Client: The target is an RCK C-terminal domain-containing protein from unclassified Synechococcaceae.

Target sequence: MKDIAPVTMQVWIQPHSLYAGKRLSDIPLPEGCYLLGLVRDHRLLEDNSDLEIEINDYILAVALDPTHTAHLDSVLKRIEKHIEMTGAE

Starting nanobody, numbered sequentially along the chain: DVQLVESGGGVVQPGGSLRLSCVASGYSVSEMMLGWYRQAPGKEREKVAHIVNASITDYADSAKGRFTISRDESKNTVYLQMNSLRPEDTAAYYCRARDFTTGEIYWGQGTLVTVSS

This is the structural model for those sequences.
Amino acid sequence: MKDIAPVTMQVWIQPHSLYAGKRLSDIPLPEGCYLLGLVRDHRLLEDNSDLEIEINDYILAVALDPTHTAHLDSVLKRIEKHIEMTGAE
Amino acid sequence: DVQLVESGGGVVQPGGSLRLSCVASGYSVSEMMLGWYRQAPGKEREKVAHIVNASITDYADSAKGRFTISRDESKNTVYLQMNSLRPEDTAAYYCRARDFTTGEIYWGQGTLVTVSS
């Protein structure tokens, strides 16, 4: 039986990603979206122990309802706005 | 609940090929991270391969270039094509499924692969 297939994705953790140095559990996932783990150094690391996210990891996630894919992608691609937040000091 | 039934194991000469199959029931393979693990006598069970979809696969170093994991959603089945088999590939091979939503892990009963001359 095939109705709507889940959409899985890998999202690159950029140098200024909001999530660099955070745990997978810190990601505020949209409803119906789940983390599967990380891809690091071409290896899949499953989310068995609340992995710490590093720059250049790829977050492996799934949207069970494809209509949530764009929201999931945008959440995972959030970056720190340190330039705007640091001001003139 | 999810049930996984492996088949395709057997005795093969070095350099031979086998295709393992794992038929899932109770849940769709499209909603799981699927994999193959193996355990040789006296050793710990080790990952051989994982598949999330056709574009996202992962292989143990010992399997790269020789083994291919794939799935067929219409048959609710995951496969392991094993080529260029070596005696050190002798093991019980287990199908594994991890539910995307709950993270629950299901195991098959295993199928024995013996590579000997």

Consultant: Nothing here is measured; all structures and effects on binding are a model's predictions.

Client: What does D58N+R98S do to the binder?

Consultant: It is predicted to weaken binding greatly. Originally, binder Asp58 rests against target Arg43 and Leu44 and hydrogen-bonds to the Leu44 backbone. Binder Arg98 forms a salt bridge with target Glu46 and hydrogen-bonds to Asn48 and the Asp47 backbone. With both charges removed, the variant cannot be placed reliably, and either mutation could be responsible.

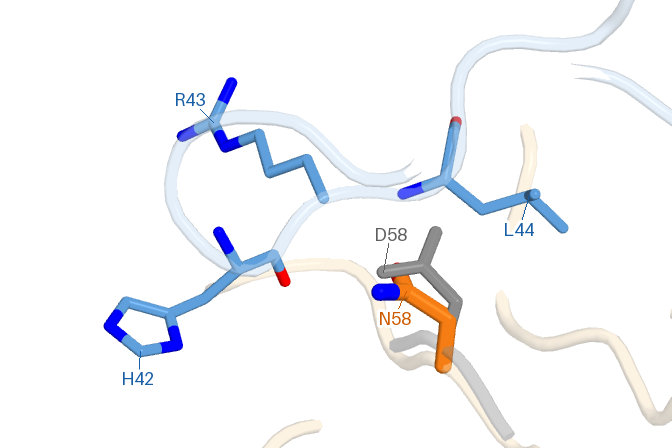
D58N overlaid on the earlier pose by target His42, Arg43 and Leu44, with the old side chain gray, the new orange and target residues blue. In every panel, a dashed line is a polar contact in that particular model; the description keeps to bonds found in a majority of the models.

Client: What about H50E+I56D+R98N?

Consultant: Predicted affinity is far lower, so the starting design remains the incumbent. There, binder His50 lies against target Leu44 and Glu46, and binder Ile56 against target Gln10 and Leu60. The variant has no trustworthy pose. Plausibly, an acid beside Glu46 is repelled and another beside Leu60 is costly to bury, while the Arg98 salt bridge is also lost.

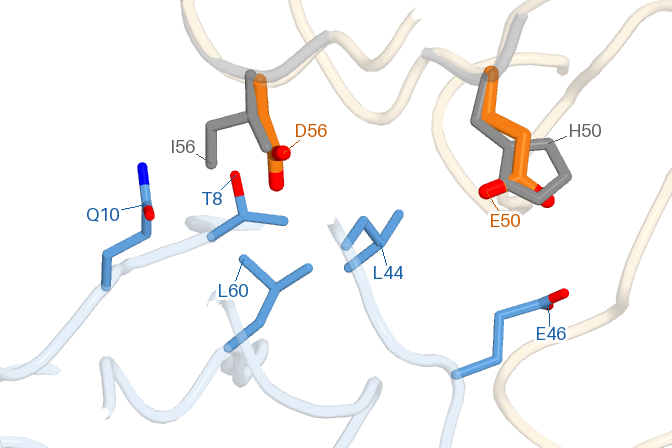
I56D and H50E overlaid on the earlier pose, with target Gln10, Leu44, Glu46 and Leu60.

Client: And M33I+A54P?

Consultant: Predicted affinity is about the same, and neither mutation is kept. Binder Met33 sits against target Leu44 and Glu46, whereas isoleucine only grazes them and Leu36. Position 54 makes no lasting contact either way. Target Glu46 loses packing from binder His50 but gains it from Arg98, perhaps an even trade.

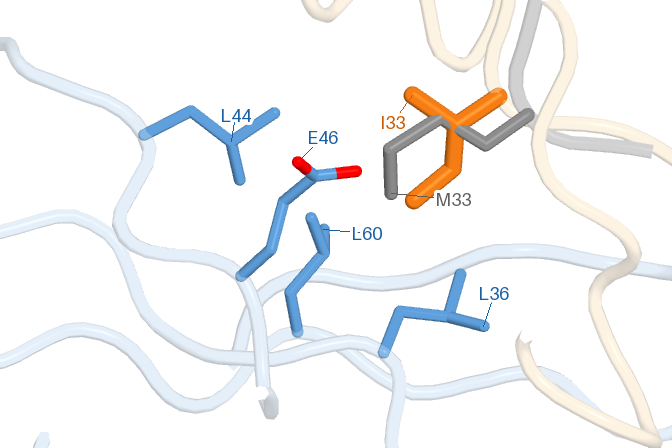
M33I beside target Leu36, Leu44, Glu46 and Leu60.

Client: How does R96W fare?

Consultant: It is a far poorer predicted binder. Binder Arg96 forms a salt bridge with target Glu46, and with tryptophan no dependable complex emerges. This lone mutation shows that the position matters, probably because a bulky, neutral ring cannot replace the charge pairing.

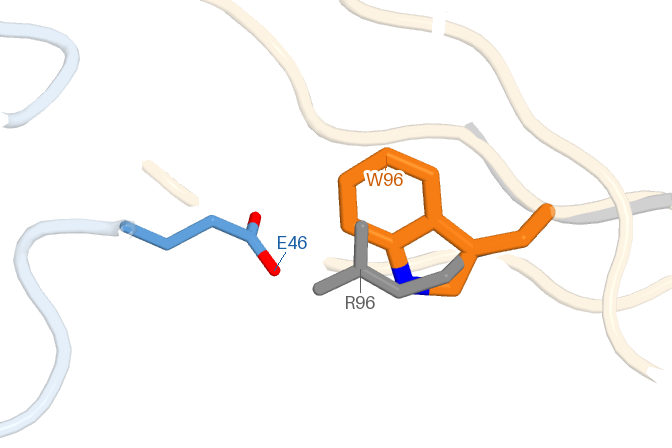
R96W overlaid on the earlier pose, beside target Glu46.

Client: What happens with N53S?

Consultant: It is expected to help, and the variant becomes the incumbent. Both asparagine and serine hydrogen-bond to target Thr8, so the contacts don't explain the gain. The shorter side chain may simply make that bond more easily.

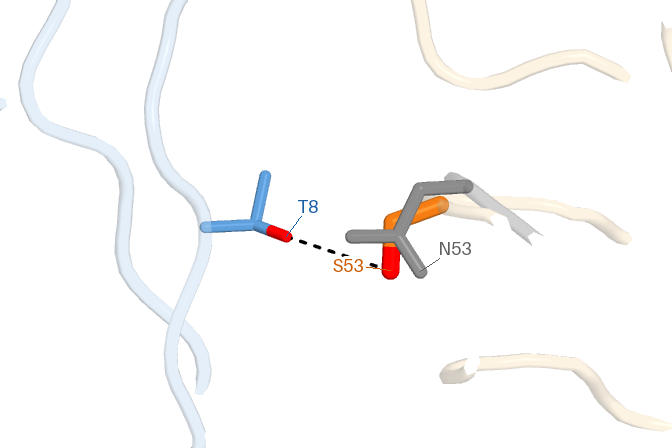
N53S next to target Thr8.

Client: On that background, what about M33W+V52I+G103K?

Consultant: The combination is predicted to strengthen binding, and all three carry forward. Binder Trp33 keeps methionine's contacts with target Leu44 and Glu46 and adds Leu36 and Leu60. Binder Ile52 retains target Thr8 and reaches Leu44, as binder Ile56 now does. Lys103 hydrogen-bonds to the target's Leu35 backbone, where glycine made no stable contact. Binder Asp61 loses its salt bridge to target Arg43. Fuller coverage of the leucine patch probably outweighs that, though no single mutation can take the credit.

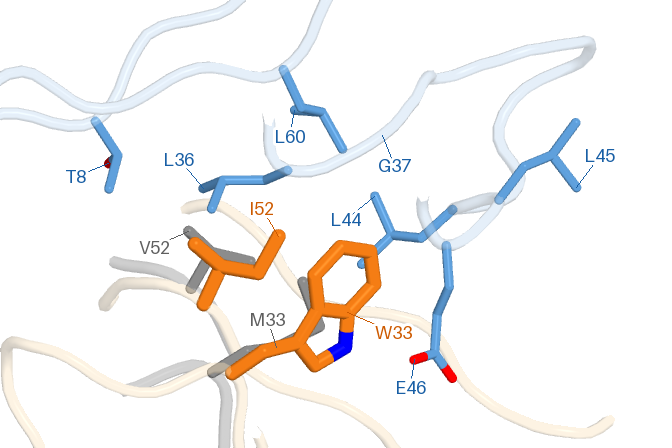
M33W and V52I with target Thr8, Leu36, Leu44, Glu46 and Leu60.

Client: How about S30I+T101D?

Consultant: That pair is expected to hurt, so the incumbent stays. Binder Ile30 meets target Ala5 and Pro6, where serine only brushed Pro6. Asp101, like threonine, lies against target Tyr34 and Leu64. Binder Asp61 also regains its salt bridge, and Phe100 reaches target Leu64. These additions don't explain the decline; the cost of holding a charge against largely nonpolar side chains might.

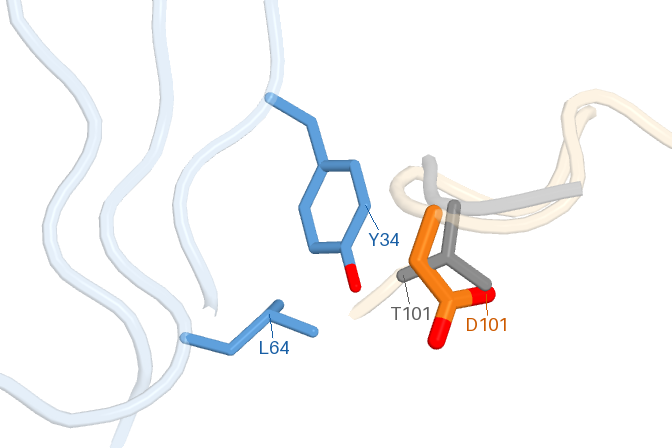
T101D beside target Tyr34 and Leu64.

Client: What does E31F+W33P give?

Consultant: A much poorer predicted binder. Phe31 touches target Pro6 as glutamate did, but Pro33 keeps only target Leu36, giving up Leu44, Glu46 and Leu60. Binder Ile52 and Ile56 also lose packing, although other residues gain some. Proline probably leaves the leucine patch underfilled and may distort the binder's backbone.

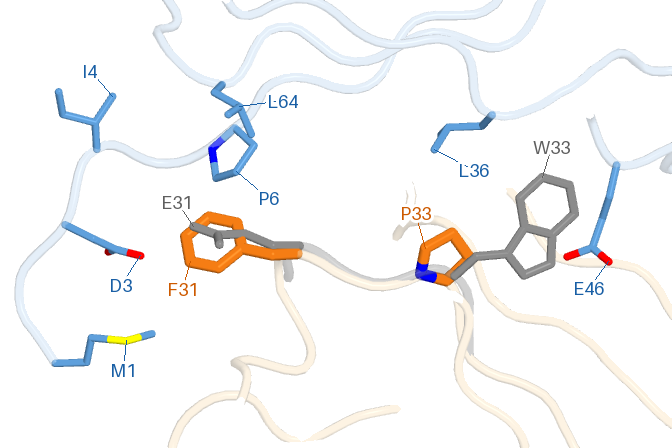
W33P and E31F with target Pro6, Leu36, Glu46 and Leu64.

Client: And I56L+T57V+Y59L?

Consultant: Predicted binding is essentially unchanged, so the incumbent stands. Binder Leu56 keeps target Leu60 but drops Gln10 and Leu44, while Trp33 picks up target Leu45. Positions 57 and 59 only skim target Leu44 and Arg43, respectively, before and after, which may explain their tolerance.

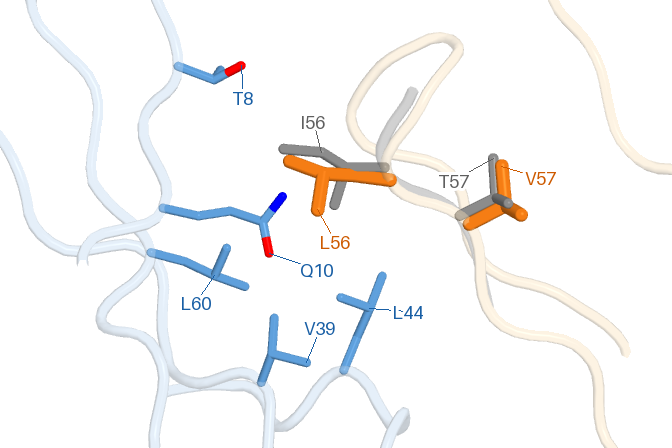
I56L and T57V near target Gln10, Leu44 and Leu60.

Client: Where does T57S+R98N+T101D land?

Consultant: It is expected to reduce affinity sharply. The model finds no convincing arrangement, leaving only the old contacts as a guide. Binder Thr57 hardly touches target Leu44, so likelier causes are losing Arg98's salt bridge to target Glu46 and placing an acid by target Tyr34 and Leu64.

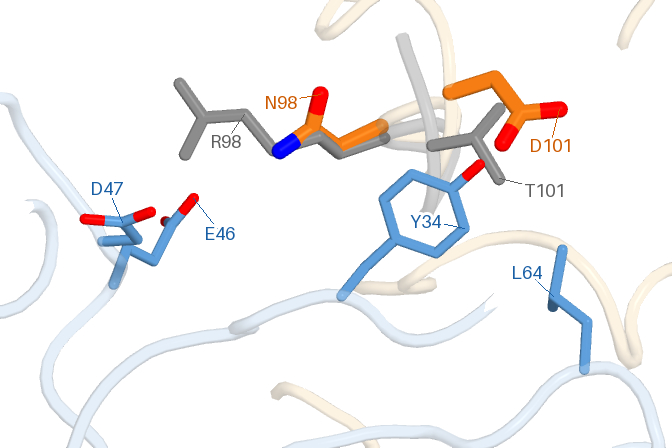
R98N and T101D overlaid on the earlier pose, with target Tyr34, Glu46, Asp47 and Leu64.

Client: What is the effect of D58A+T101M?

Consultant: Predicted affinity is lower. Binder Ala58 still touches target Leu44, but lacks aspartate's hydrogen bond to that backbone and its salt bridge and packing with target Arg43. Met101 keeps threonine's partners, target Tyr34 and Leu64. The lost polar bonds seem the likelier cause, though binder Ile56 also slips off Leu44.

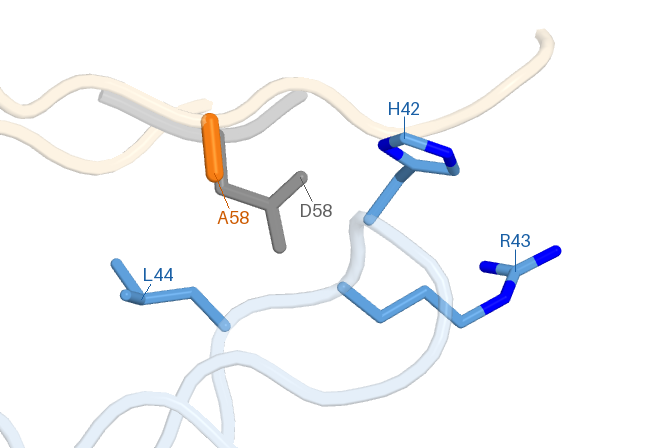
D58A beside target His42, Arg43 and Leu44.

Client: And D58E+R98Y?

Consultant: This variant is predicted to weaken binding severely, and its placement is uncertain. Glutamate preserves the charge of binder Asp58 but may be too long to engage both target Arg43 and the Leu44 backbone. Tyrosine cannot reproduce Arg98's salt bridge with target Glu46.

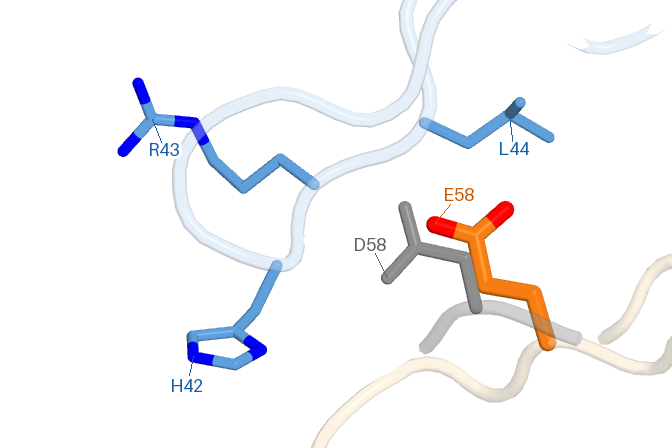
D58E with target His42, Arg43 and Leu44.

Client: What comes of I52M+D58K+F100V?

Consultant: Predicted affinity is much lower, with no credible pose. Lys58 puts a positive charge where aspartate paired with target Arg43, which suggests repulsion. Valine removes the binder ring that covered target Thr8, Leu36 and Val62, and methionine may fit target Thr8 and Leu44 differently from isoleucine. These effects cannot be separated.

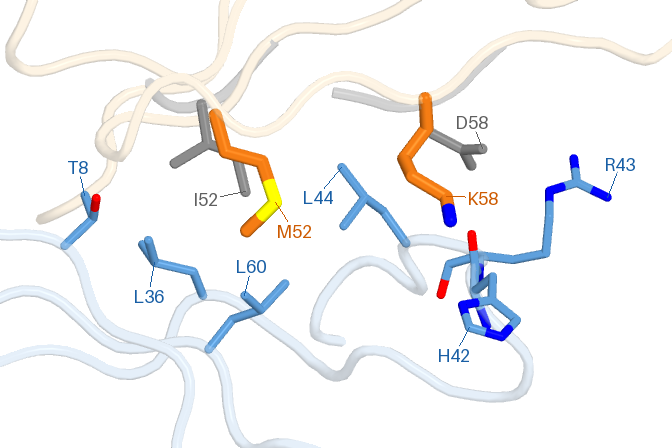
I52M and D58K overlaid on the earlier pose, with target Thr8, Arg43 and Leu44.

Client: How does Y59S+F100L compare with the incumbent?

Consultant: It is expected to hurt considerably. Binder Leu100 holds target Leu36 and Val62 but no longer reaches Thr8. Ser59 loses tyrosine's light touch on target Arg43, and binder Asp58 stops packing against that arginine. The large drop suggests that one or both aromatic rings matter more than these modest contact changes imply.

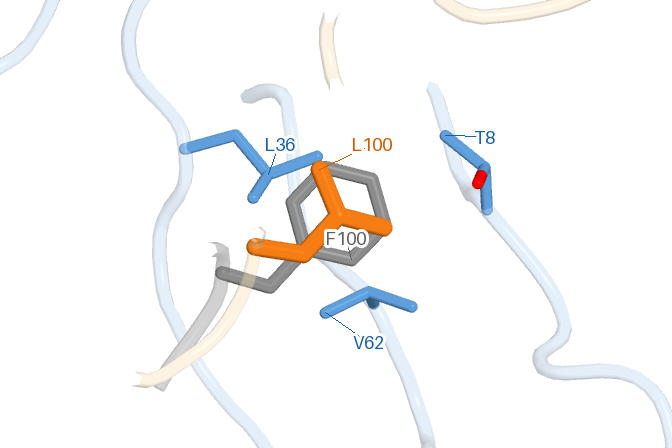
F100L against target Thr8, Leu36 and Val62.

Client: What about W33Y+H50Y+R98G?

Consultant: It is a far poorer predicted binder, and no reliable interface forms in the model. All three original residues contact target Glu46. Glycine removes a salt bridge and may loosen the loop, while the tyrosines may not replace Trp33's spread over the target leucines. Every variant lacking Arg98 fares badly, though always alongside other mutations.

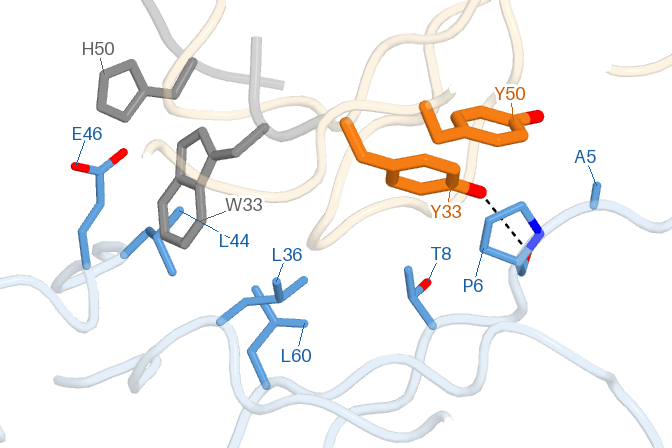
W33Y and H50Y near target Leu36, Leu44, Glu46 and Leu60.

Client: And E31F+T101S?

Consultant: The pair is expected to enhance affinity and joins the incumbent. Binder Phe31 keeps glutamate's contact with target Pro6 and adds Leu64, while Ser101 stays on target Tyr34 and releases Leu64. Binder Asp61 again pairs with target Arg43. The smaller serine may make room for the ring, though neither mutation is tested alone. This also points to proline as the liability in E31F+W33P.

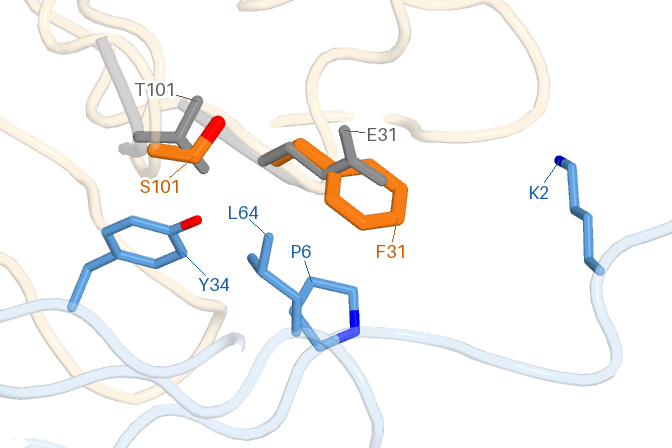
E31F and T101S with target Lys2, Pro6, Tyr34 and Leu64.

Client: What does S30I+S101D do from there?

Consultant: It is predicted to weaken binding and is not kept. Binder Ile30 again extends serine's faint contact with target Pro6 into packing against Ala5 and Pro6. Asp101 keeps target Tyr34, adds a hydrogen bond to it and touches Leu64. As before, extra contacts don't explain the loss; partly burying the acid may, or Ile30 may be unfavorable.

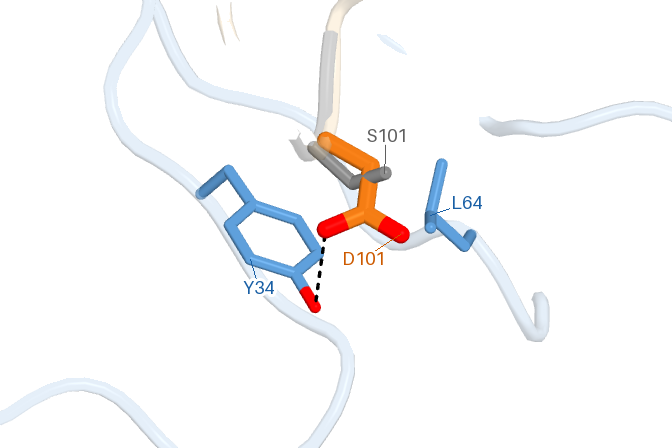
S101D beside target Tyr34 and Leu64.

Client: Which design is best overall?

Consultant: The incumbent with E31F+M33W+V52I+N53S+T101S+G103K, a far better predicted binder than the start, with a confidently modelled interface.

Its sequence: DVQLVESGGGVVQPGGSLRLSCVASGYSVSFMWLGWYRQAPGKEREKVAHIISASITDYADSAKGRFTISRDESKNTVYLQMNSLRPEDTAAYYCRARDFSTKEIYWGQGTLVTVSS

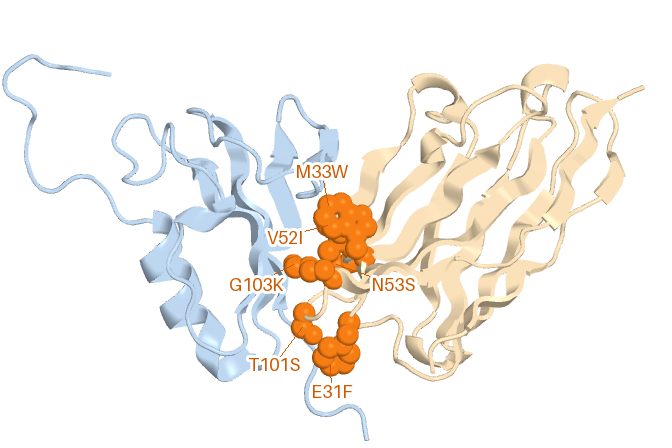
The final complex, target pale blue and binder pale orange, with side chains that differ from the start as orange spheres.

Client: So what does this target want from a binder?

Consultant: The predictions favor hydrophobic cover for its strands, with matched charges alongside. Binder Trp33, Ile52 and Ile56 cover target Leu36, Leu44 and Leu60, with leucine tolerated at 56. Aromatic Phe100 spans target Thr8, Leu36 and Val62, and Phe31 covers target Pro6 and Leu64. Binder Arg96 and Arg98 pair with target Glu46, while binder Asp58 and Asp61 pair with target Arg43. Asp58 and Lys103 also hydrogen-bond to the target backbone, and small, neutral serine suits binder positions 53 and 101.

The predictions argue against replacing either arginine or Asp58, putting proline at 33, shrinking Phe100, or adding acids at 50, 56 or 101. Only Arg96 and Ser53 are supported by single mutations; the other preferences are inferred from combinations.